Tuning a minibinder against a plant MADS-box protein

The target is a MADS-box domain-containing protein from flowering plants (Mesangiospermae), a member of a well-known family of transcription factors.

Target sequence: MGRGRVELKRIENKINRQVTFAKRRNGLLKKAYELSVLCDAEVALIIFSNRGKLYEFCSSSSMLKTLDRYQKCSYGAVEVSKPAKELESSYREYLKLKARYEELQRTQRCLVLQPYHSFGLPY

The starting design is a 76-residue minibinder: DRLIEALLAVAEEMPALPEASPDDDIMILLILVFKTSDGKESAVALTVSEDDDNGRRRARVLYFSDDSGKWERILQ

In silico complex, binder last:
Amino acid sequence: MGRGRVELKRIENKINRQVTFAKRRNGLLKKAYELSVLCDAEVALIIFSNRGKLYEFCSSSSMLKTLDRYQKCSYGAVEVSKPAKELESSYREYLKLKARYEELQRTQRCLVLQPYHSFGLPY
Amino acid sequence: DRLIEALLAVAEEMPALPEASPDDDIMILLILVFKTSDGKESAVALTVSEDDDNGRRRARVLYFSDDSGKWERILQ
């Protein structure tokens, strides 16, 4: 009895945390998609951490094209406002992380072990 | 007008996202790119990060346009 309860608690805590994050991420994605339809807009959603977790979604066929349109619109705003500078810094960290993933994929064609695997699988 | 209200509704939910791990700093960046009726490219960026002072997640909404209209709204 007591041993089973302790092990069940540990497993349940891990599973509950992962499920809650995935549920809320998917809910945010659904709302972002609804916005893209409502406003006839391309949407890019990026969730990342300083530990190398990366999840990205784009409503168009090319995230890079969508991000390029954003960057052209935002160019120059960094000079004018402090919140835009903070946004630019976060965006550059994302680009840095994405470049690392692309480089790893290029050098490892057969097997890629990604720390993000357990969070972003739609299957 | 409707776009702004829809963005505010999404931004209100973004700070409520639970941390996937207590030892991770999760950054959320939501970008919308669209053309206004006059054909100008416009973009909205929502970002969520932790507030250093309180550890609360803070959402910021930034709007960009070719005619340089900018604004920020901070949500808690």

The site combines a long helix, a pair of strands and further helices beyond them. The binder lays its own helix along the target's L28, K31 and L35, pairs its first strand with the target's backbone from E42 to F48, and brings the rest of its sheet against the target's Y70. All structures and binding effects here are computed, not measured. Each round mutates the best design so far, the incumbent, and is compared with it.

Does F64A give the target a stronger partner than the starting design? Prediction: yes, a much stronger one. On the binder's third strand, F64 presses against the target's Y70, C73, S74 and A77, whereas alanine makes no lasting contact. The lost contacts do not explain the gain, though the bulky ring may have kept the sheet from settling well. F64A is carried forward.

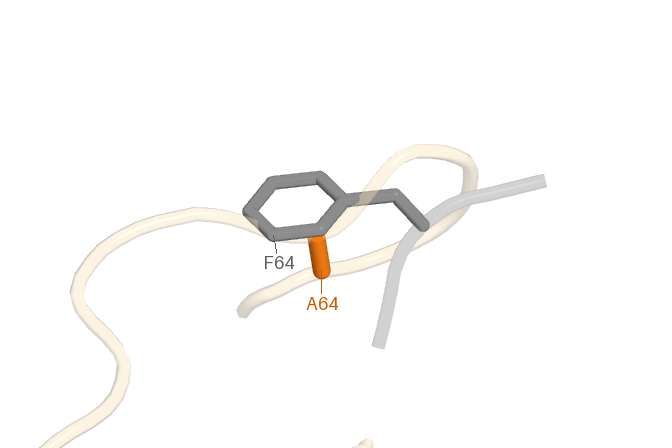
F64A, with the old binder laid onto the new pose, the old side chain gray and the new one orange; target residues, blue in close-ups, are too distant to appear here. The close-ups each come from a single predicted structure, whose polar contacts are dashed; the text counts only contacts that most of the models share.

Is the binder worse after A43W/L62Q? Prediction: yes, it binds far worse. On the second strand, tryptophan keeps alanine's contacts with the target's Y70 and C73 and adds S74 and V80. On the third, glutamine hydrogen-bonds to the target backbone at E79 and S81, where leucine had no stable partner. But the pose shifts, and the binder's Y63 leaves the target's Y70 and S74. The new contacts apparently cost a better arrangement, and the incumbent stays.

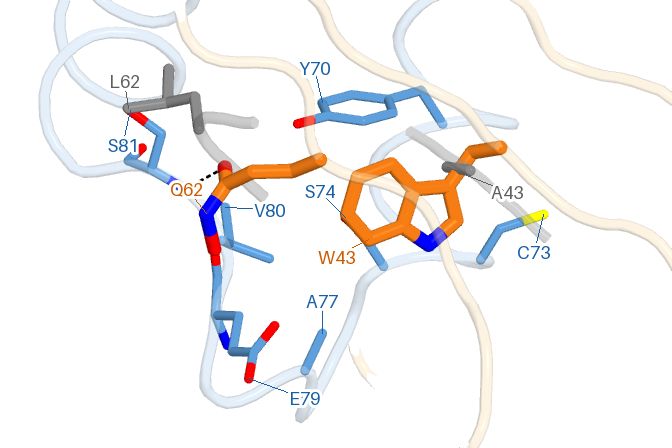
A43W/L62Q with the target's Y70, C73, S74, V80 and S81.

True or false: Y63E weakens the binder. Prediction: true, and by a wide margin. This third-strand tyrosine rests on the target's Y70 and S74 and hydrogen-bonds to the backbone of the latter. Glutamate only grazes them, and the pose moves. A flexible, charged side chain is probably a poor substitute for a ring here, and Y63 is retained.

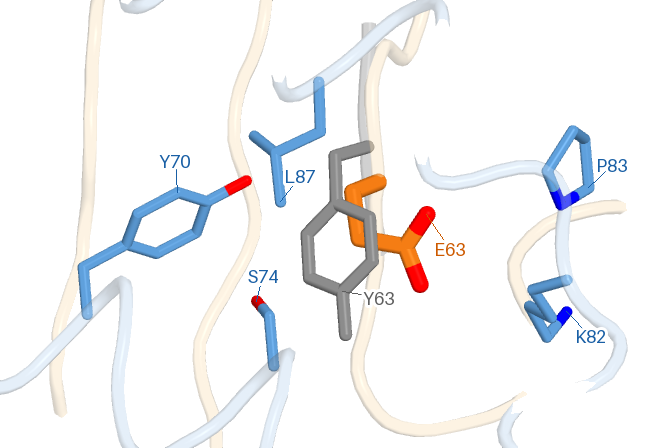
Y63E near the target's Y70, S74 and L87, with the old binder laid onto the new pose.

What does M27E/V33L do to binding? Prediction: binding becomes stronger. Both positions lie on the first strand and keep their backbone pairing. E27 still touches the target's F48 and adds a salt bridge to its R100, while L33 adds packing on the target's E42 to that on R69 and Y70. Elsewhere, the binder's R60 pairs with the target's E93, and its L62 settles against S90 and E93. Either mutation could be responsible, and both join the incumbent.

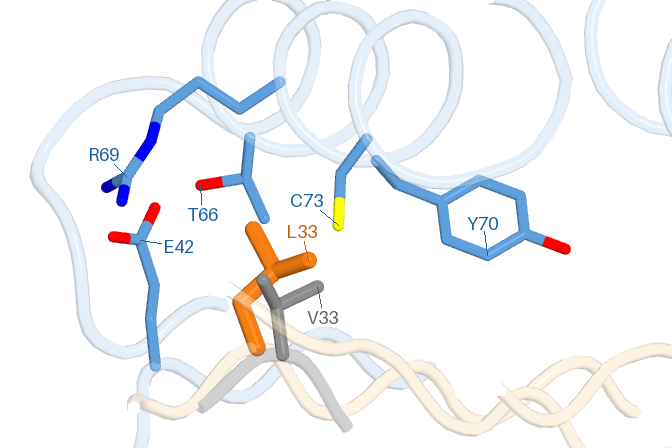
V33L with the target's E42, R69 and Y70.

If we introduce L62Y, does binding go down? Prediction: yes, it drops steeply. The binder's L62 sits against the target's S90 and E93, with a backbone hydrogen bond to S90. Tyrosine touches the target's L87 instead, and the salt bridge from the binder's R60 disappears. The ring seems not to fit where leucine does, so it is discarded.

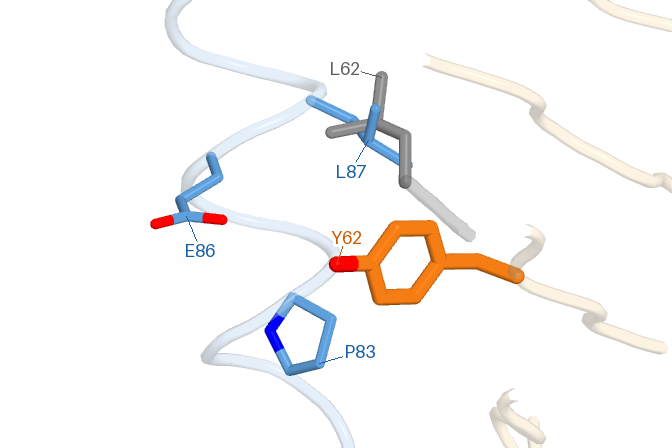
L62Y near the target's P83, E86 and L87, with the old binder laid onto the new pose.

Does I31L/E41D make a stronger partner for the target? Prediction: no, an equivalent one. In the first strand, L31 keeps isoleucine's backbone bond to the target's A44 and its packing on Y70, and now packs on A44 too. In the second, the shorter D41 loses the salt bridge to the target's R69. That bridge may matter little, or the two changes may cancel. Neither is kept.

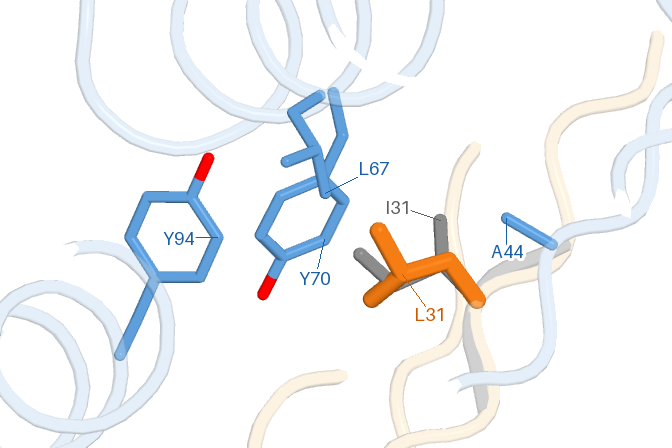
I31L with the target's A44, L67, Y70 and Y94.

Is the binder worse off with L3M/L29Y? Prediction: no, it binds about the same. In the binder's helix, methionine meets the target's C39 just as leucine does. In the first strand, Y29 keeps the backbone bond to the target's I46 but trades contact with L97 for F48, K82 and L87. Both positions appear to accept another large, mostly nonpolar side chain. The incumbent is unchanged.

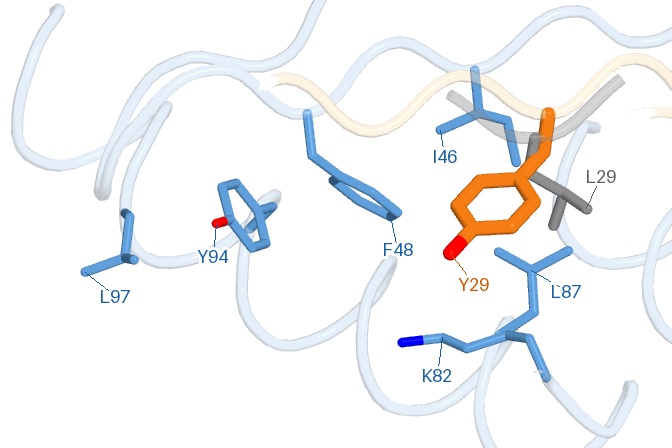
L29Y with the target's I46, F48, K82, L87 and L97.

True or false: S21L/S49R makes a weaker binder. Prediction: false, it becomes stronger. In the loop after the binder's helix, serine touches only the target's F21, while leucine also covers R17 and Q18. The binder's L17 gains the target's L28 as well. Position 49, on the binder's second strand, has no persistent contact before or after. Wider nonpolar packing by L21 is the likelier cause, although it is not tested alone. Both mutations are carried forward.

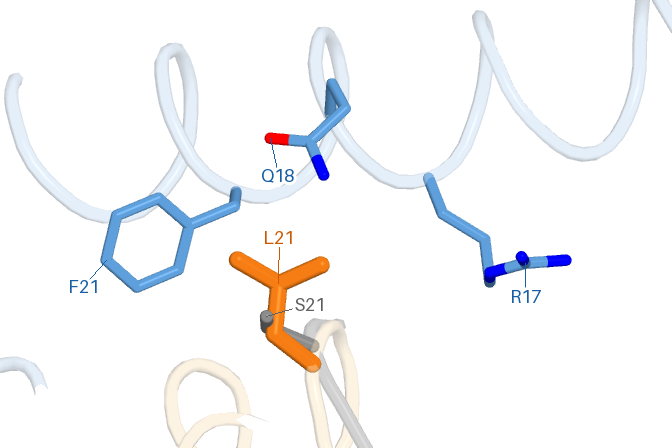
S21L with the target's R17, Q18 and F21.

What consequence does L30D/L32K have? Prediction: binding becomes far weaker. These first-strand leucines lie against the target's L45 and L35, respectively. With both replaced, no reliable bound arrangement emerges, so there are no new contacts to read. Charged groups would be costly to bury on such a greasy surface, which plausibly explains the result. The leucines stay.

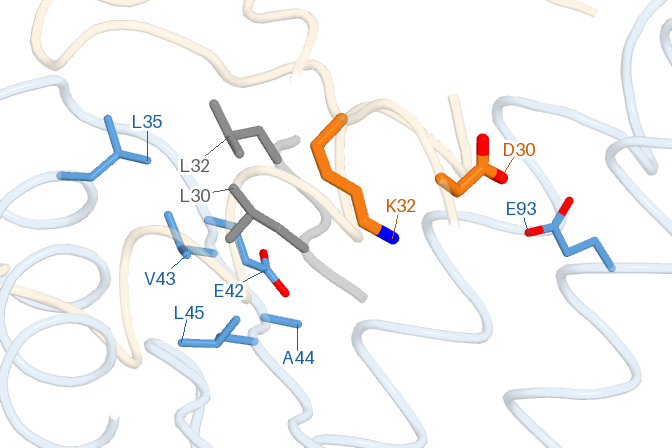
L30D/L32K laid onto the earlier design's pose, near the target's L35, V43 and L45.

With E13M/L62G, does binding go down? Prediction: yes, it falls a long way. In the binder's helix, methionine gives up glutamate's salt bridge to the target's R24, keeps K31 and adds G27 and L28. Glycine at 62 loses leucine's hold on the target's S90, E93 and Y94, and may also loosen the strand. Either loss could be decisive, and the pair is dropped.

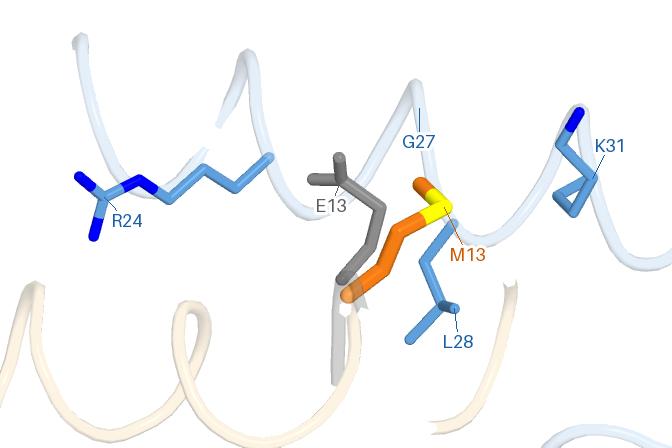
E13M with the target's R24, G27, L28 and K31.

Does V10T/I31F give the target a stronger partner? Prediction: no, a much weaker one. The more polar T10, in the binder's helix, keeps the target's L35 but loses K31. F31 holds its backbone bond and spreads beyond the target's Y70 to A44, L67, L87 and Y91. The pose shifts, and the binder's D24 and D25 lose contacts with the target's N50. The ring may be too large where leucine was tolerated, though threonine could share the blame. The incumbent stands.

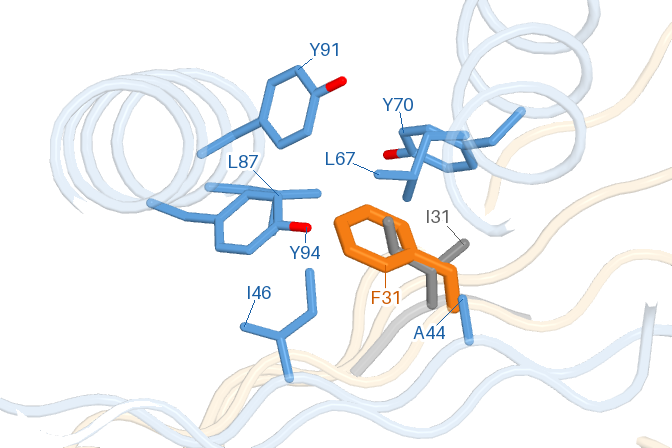
I31F with the target's A44, L67, Y70, L87 and Y91.

Is this a worse binder after A45E/D67S? Prediction: yes, far worse. On the binder's second strand, E45 still packs on the target's Y70 and adds a hydrogen bond to it. In a binder loop, S67 loses aspartate's contact with the target's K82. The hydrogen bond may not repay the cost of crowding a charge against Y70, but the two effects cannot be separated. Neither mutation is adopted.

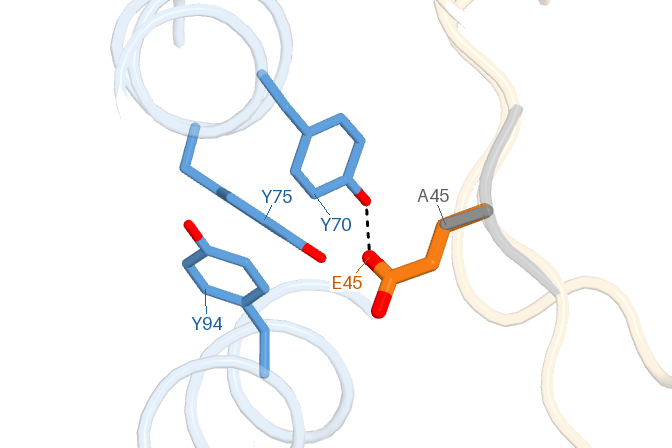
A45E with the target's Y70, Y75 and Y94.

True or false: L30M/L62H weakens binding. Prediction: true, it becomes much weaker. M30 keeps the target's L45 and adds A32, a conservative change. H62 abandons the target's S90, E93 and Y94 for P83, the pose shifts, and the binder's Y63 comes off the target's Y70. Given the earlier tyrosine result, the ring at 62 is the likelier culprit. The incumbent remains.

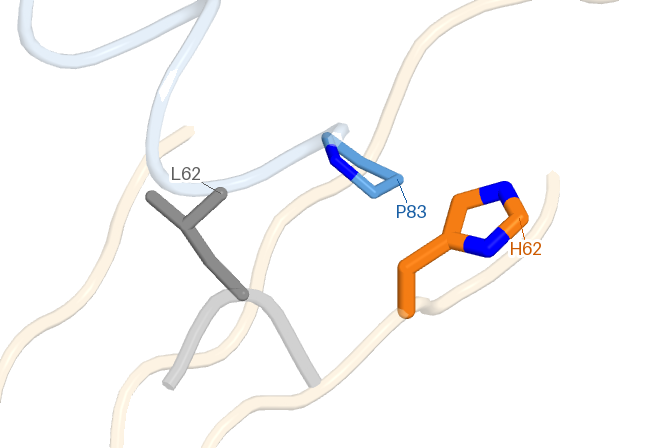
L62H near the target's P83, with the old binder laid onto the new pose.

What effect does D23T have on binding? Prediction: essentially none. In the loop before the binder's first strand, D23 makes a backbone hydrogen bond to the target's N50, which threonine only brushes. The neighboring binder residue D24 picks up the target's R51, suggesting that this loop can trade one contact for another. D23T is not kept.

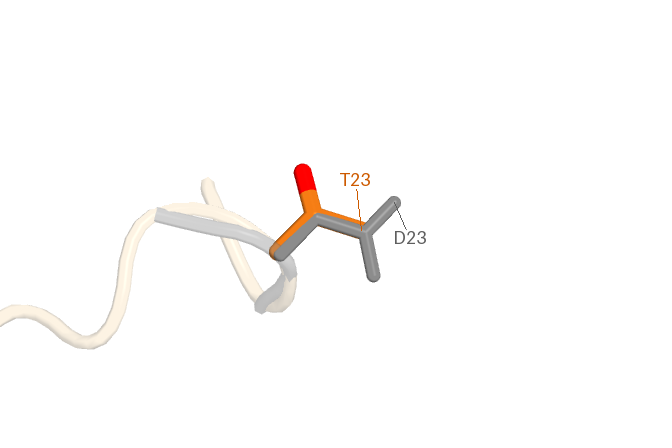
D23T, with no target residue close enough to be drawn.

If we try L21Q/A43L, does binding go down? Prediction: yes, sharply. The binder's L21 covers the target's R17, Q18 and F21, and its A43 sits against Y70. The variant has no dependable placement on the target. Glutamine may weaken the loop's packing, and leucine may crowd Y70. Both larger residues tried at 43 accompany large losses, although neither comes alone. The pair is discarded.

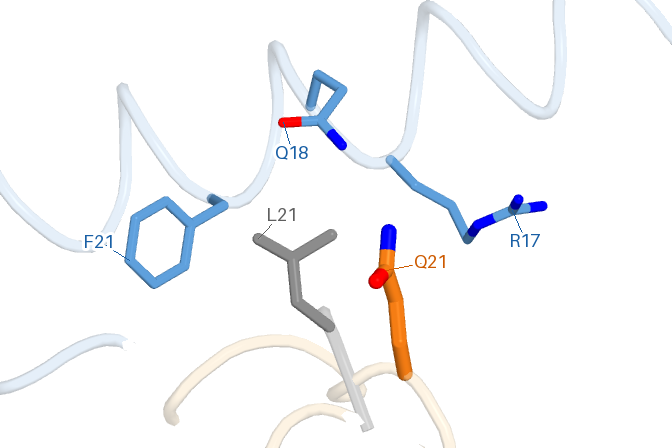
L21Q laid onto the earlier design's pose, near the target's R17, Q18 and F21.

Does Y63H offer the target a stronger partner? Prediction: no, a comparable one. Histidine gives up tyrosine's packing on the target's Y70 and L87, but keeps S74, hydrogen-bonds to its backbone and reaches Y75. Set beside the glutamate result, this suggests that a flat ring suits the position even when it is fairly polar. The incumbent keeps tyrosine.

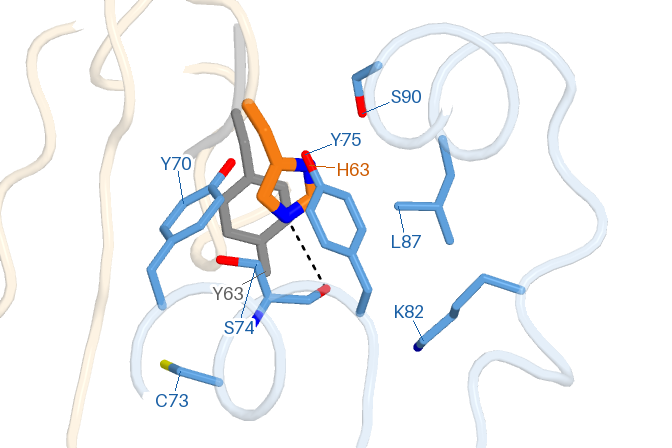
Y63H with the target's Y70, S74, Y75 and L87.

Is the binder worse after D23N/L33F? Prediction: yes, it binds much worse. N23 loses the backbone bond to the target's N50, and so does the binder's D24. F33 keeps leucine's contacts and adds the target's T66, while the binder's A43 parts from the target's Y70. Since threonine is tolerated at 23, the bulky phenylalanine is the more likely cause, perhaps by prying the sheet away. Both are dropped.

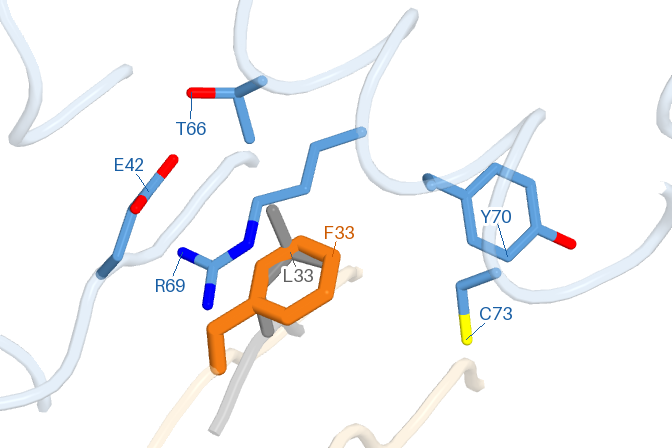
L33F with the target's E42, T66, R69 and Y70.

True or false: L62K makes the binder weaker. Prediction: true, it becomes weaker. Lysine forms a salt bridge with the target's E93 but loses the packing on S90 and Y94 and the backbone bond to S90. Matching the charge apparently does not make up for leucine's fit, so L62 stays.

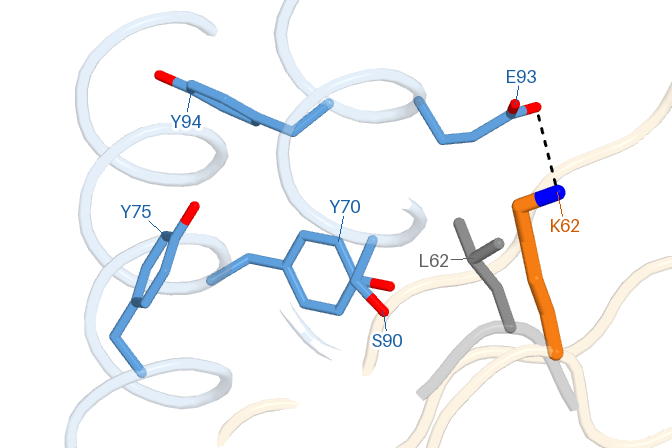
L62K with the target's S90, E93 and Y94.

What does E27L/L62I do to binding? Prediction: binding becomes weaker. L27 keeps its backbone pairing with the target's F48, but loses the R100 salt bridge and packs on S90 instead. I62 leaves the target's S90, E93 and Y94 for L87. Isoleucine branches nearer the backbone than leucine, so shape may matter here, though the lost salt bridge could also account for the decline. The incumbent holds.

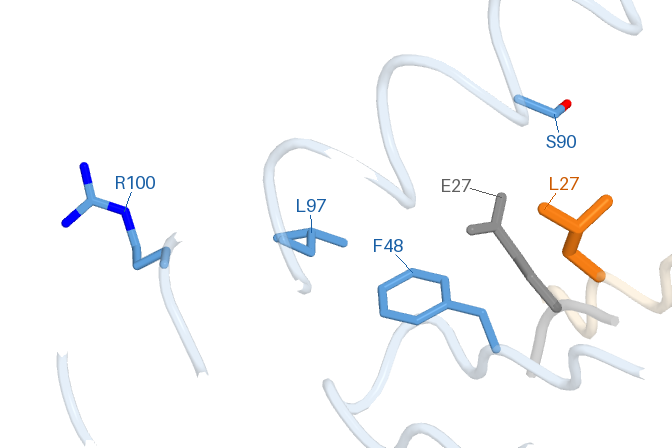
E27L with the target's F48, S90, L97 and R100.

The best design overall carries S21L/M27E/V33L/S49R/F64A. It is predicted to bind far better than the starting design, with a confidently modelled interface.

Final sequence: DRLIEALLAVAEEMPALPEALPDDDIEILLILLFKTSDGKESAVALTVREDDDNGRRRARVLYASDDSGKWERILQ

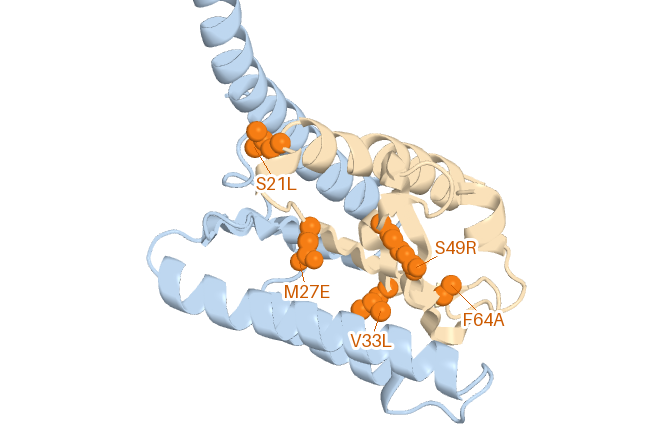
The final complex, with the target pale blue, the binder pale orange and the side chains that differ from the start as orange spheres.

The predictions favor a binder whose first strand pairs with the target's backbone from E42 to F48, with leucines at binder positions 30 and 32 covering the target's L45 and L35. Around the target's Y70, they favor medium aliphatic side chains at binder positions 31 and 33, alanines at 43, 45 and 64, and tyrosine or histidine at 63. Binder position 62 does best as leucine, against the target's S90, E93 and Y94. Toward the edges, the favored design places L21 on the target's F21, and E13 and E27 opposite the target's R24 and R100, though none of these is tested in isolation.

The predictions argue against charges on the nonpolar face of the first strand, glutamate at binder position 63, and extra bulk at 31, 33, 43 or 64, with the evidence for the first strand and position 43 coming from paired mutations. New contacts that displace the binder from its existing fit repeatedly come with weaker predicted binding.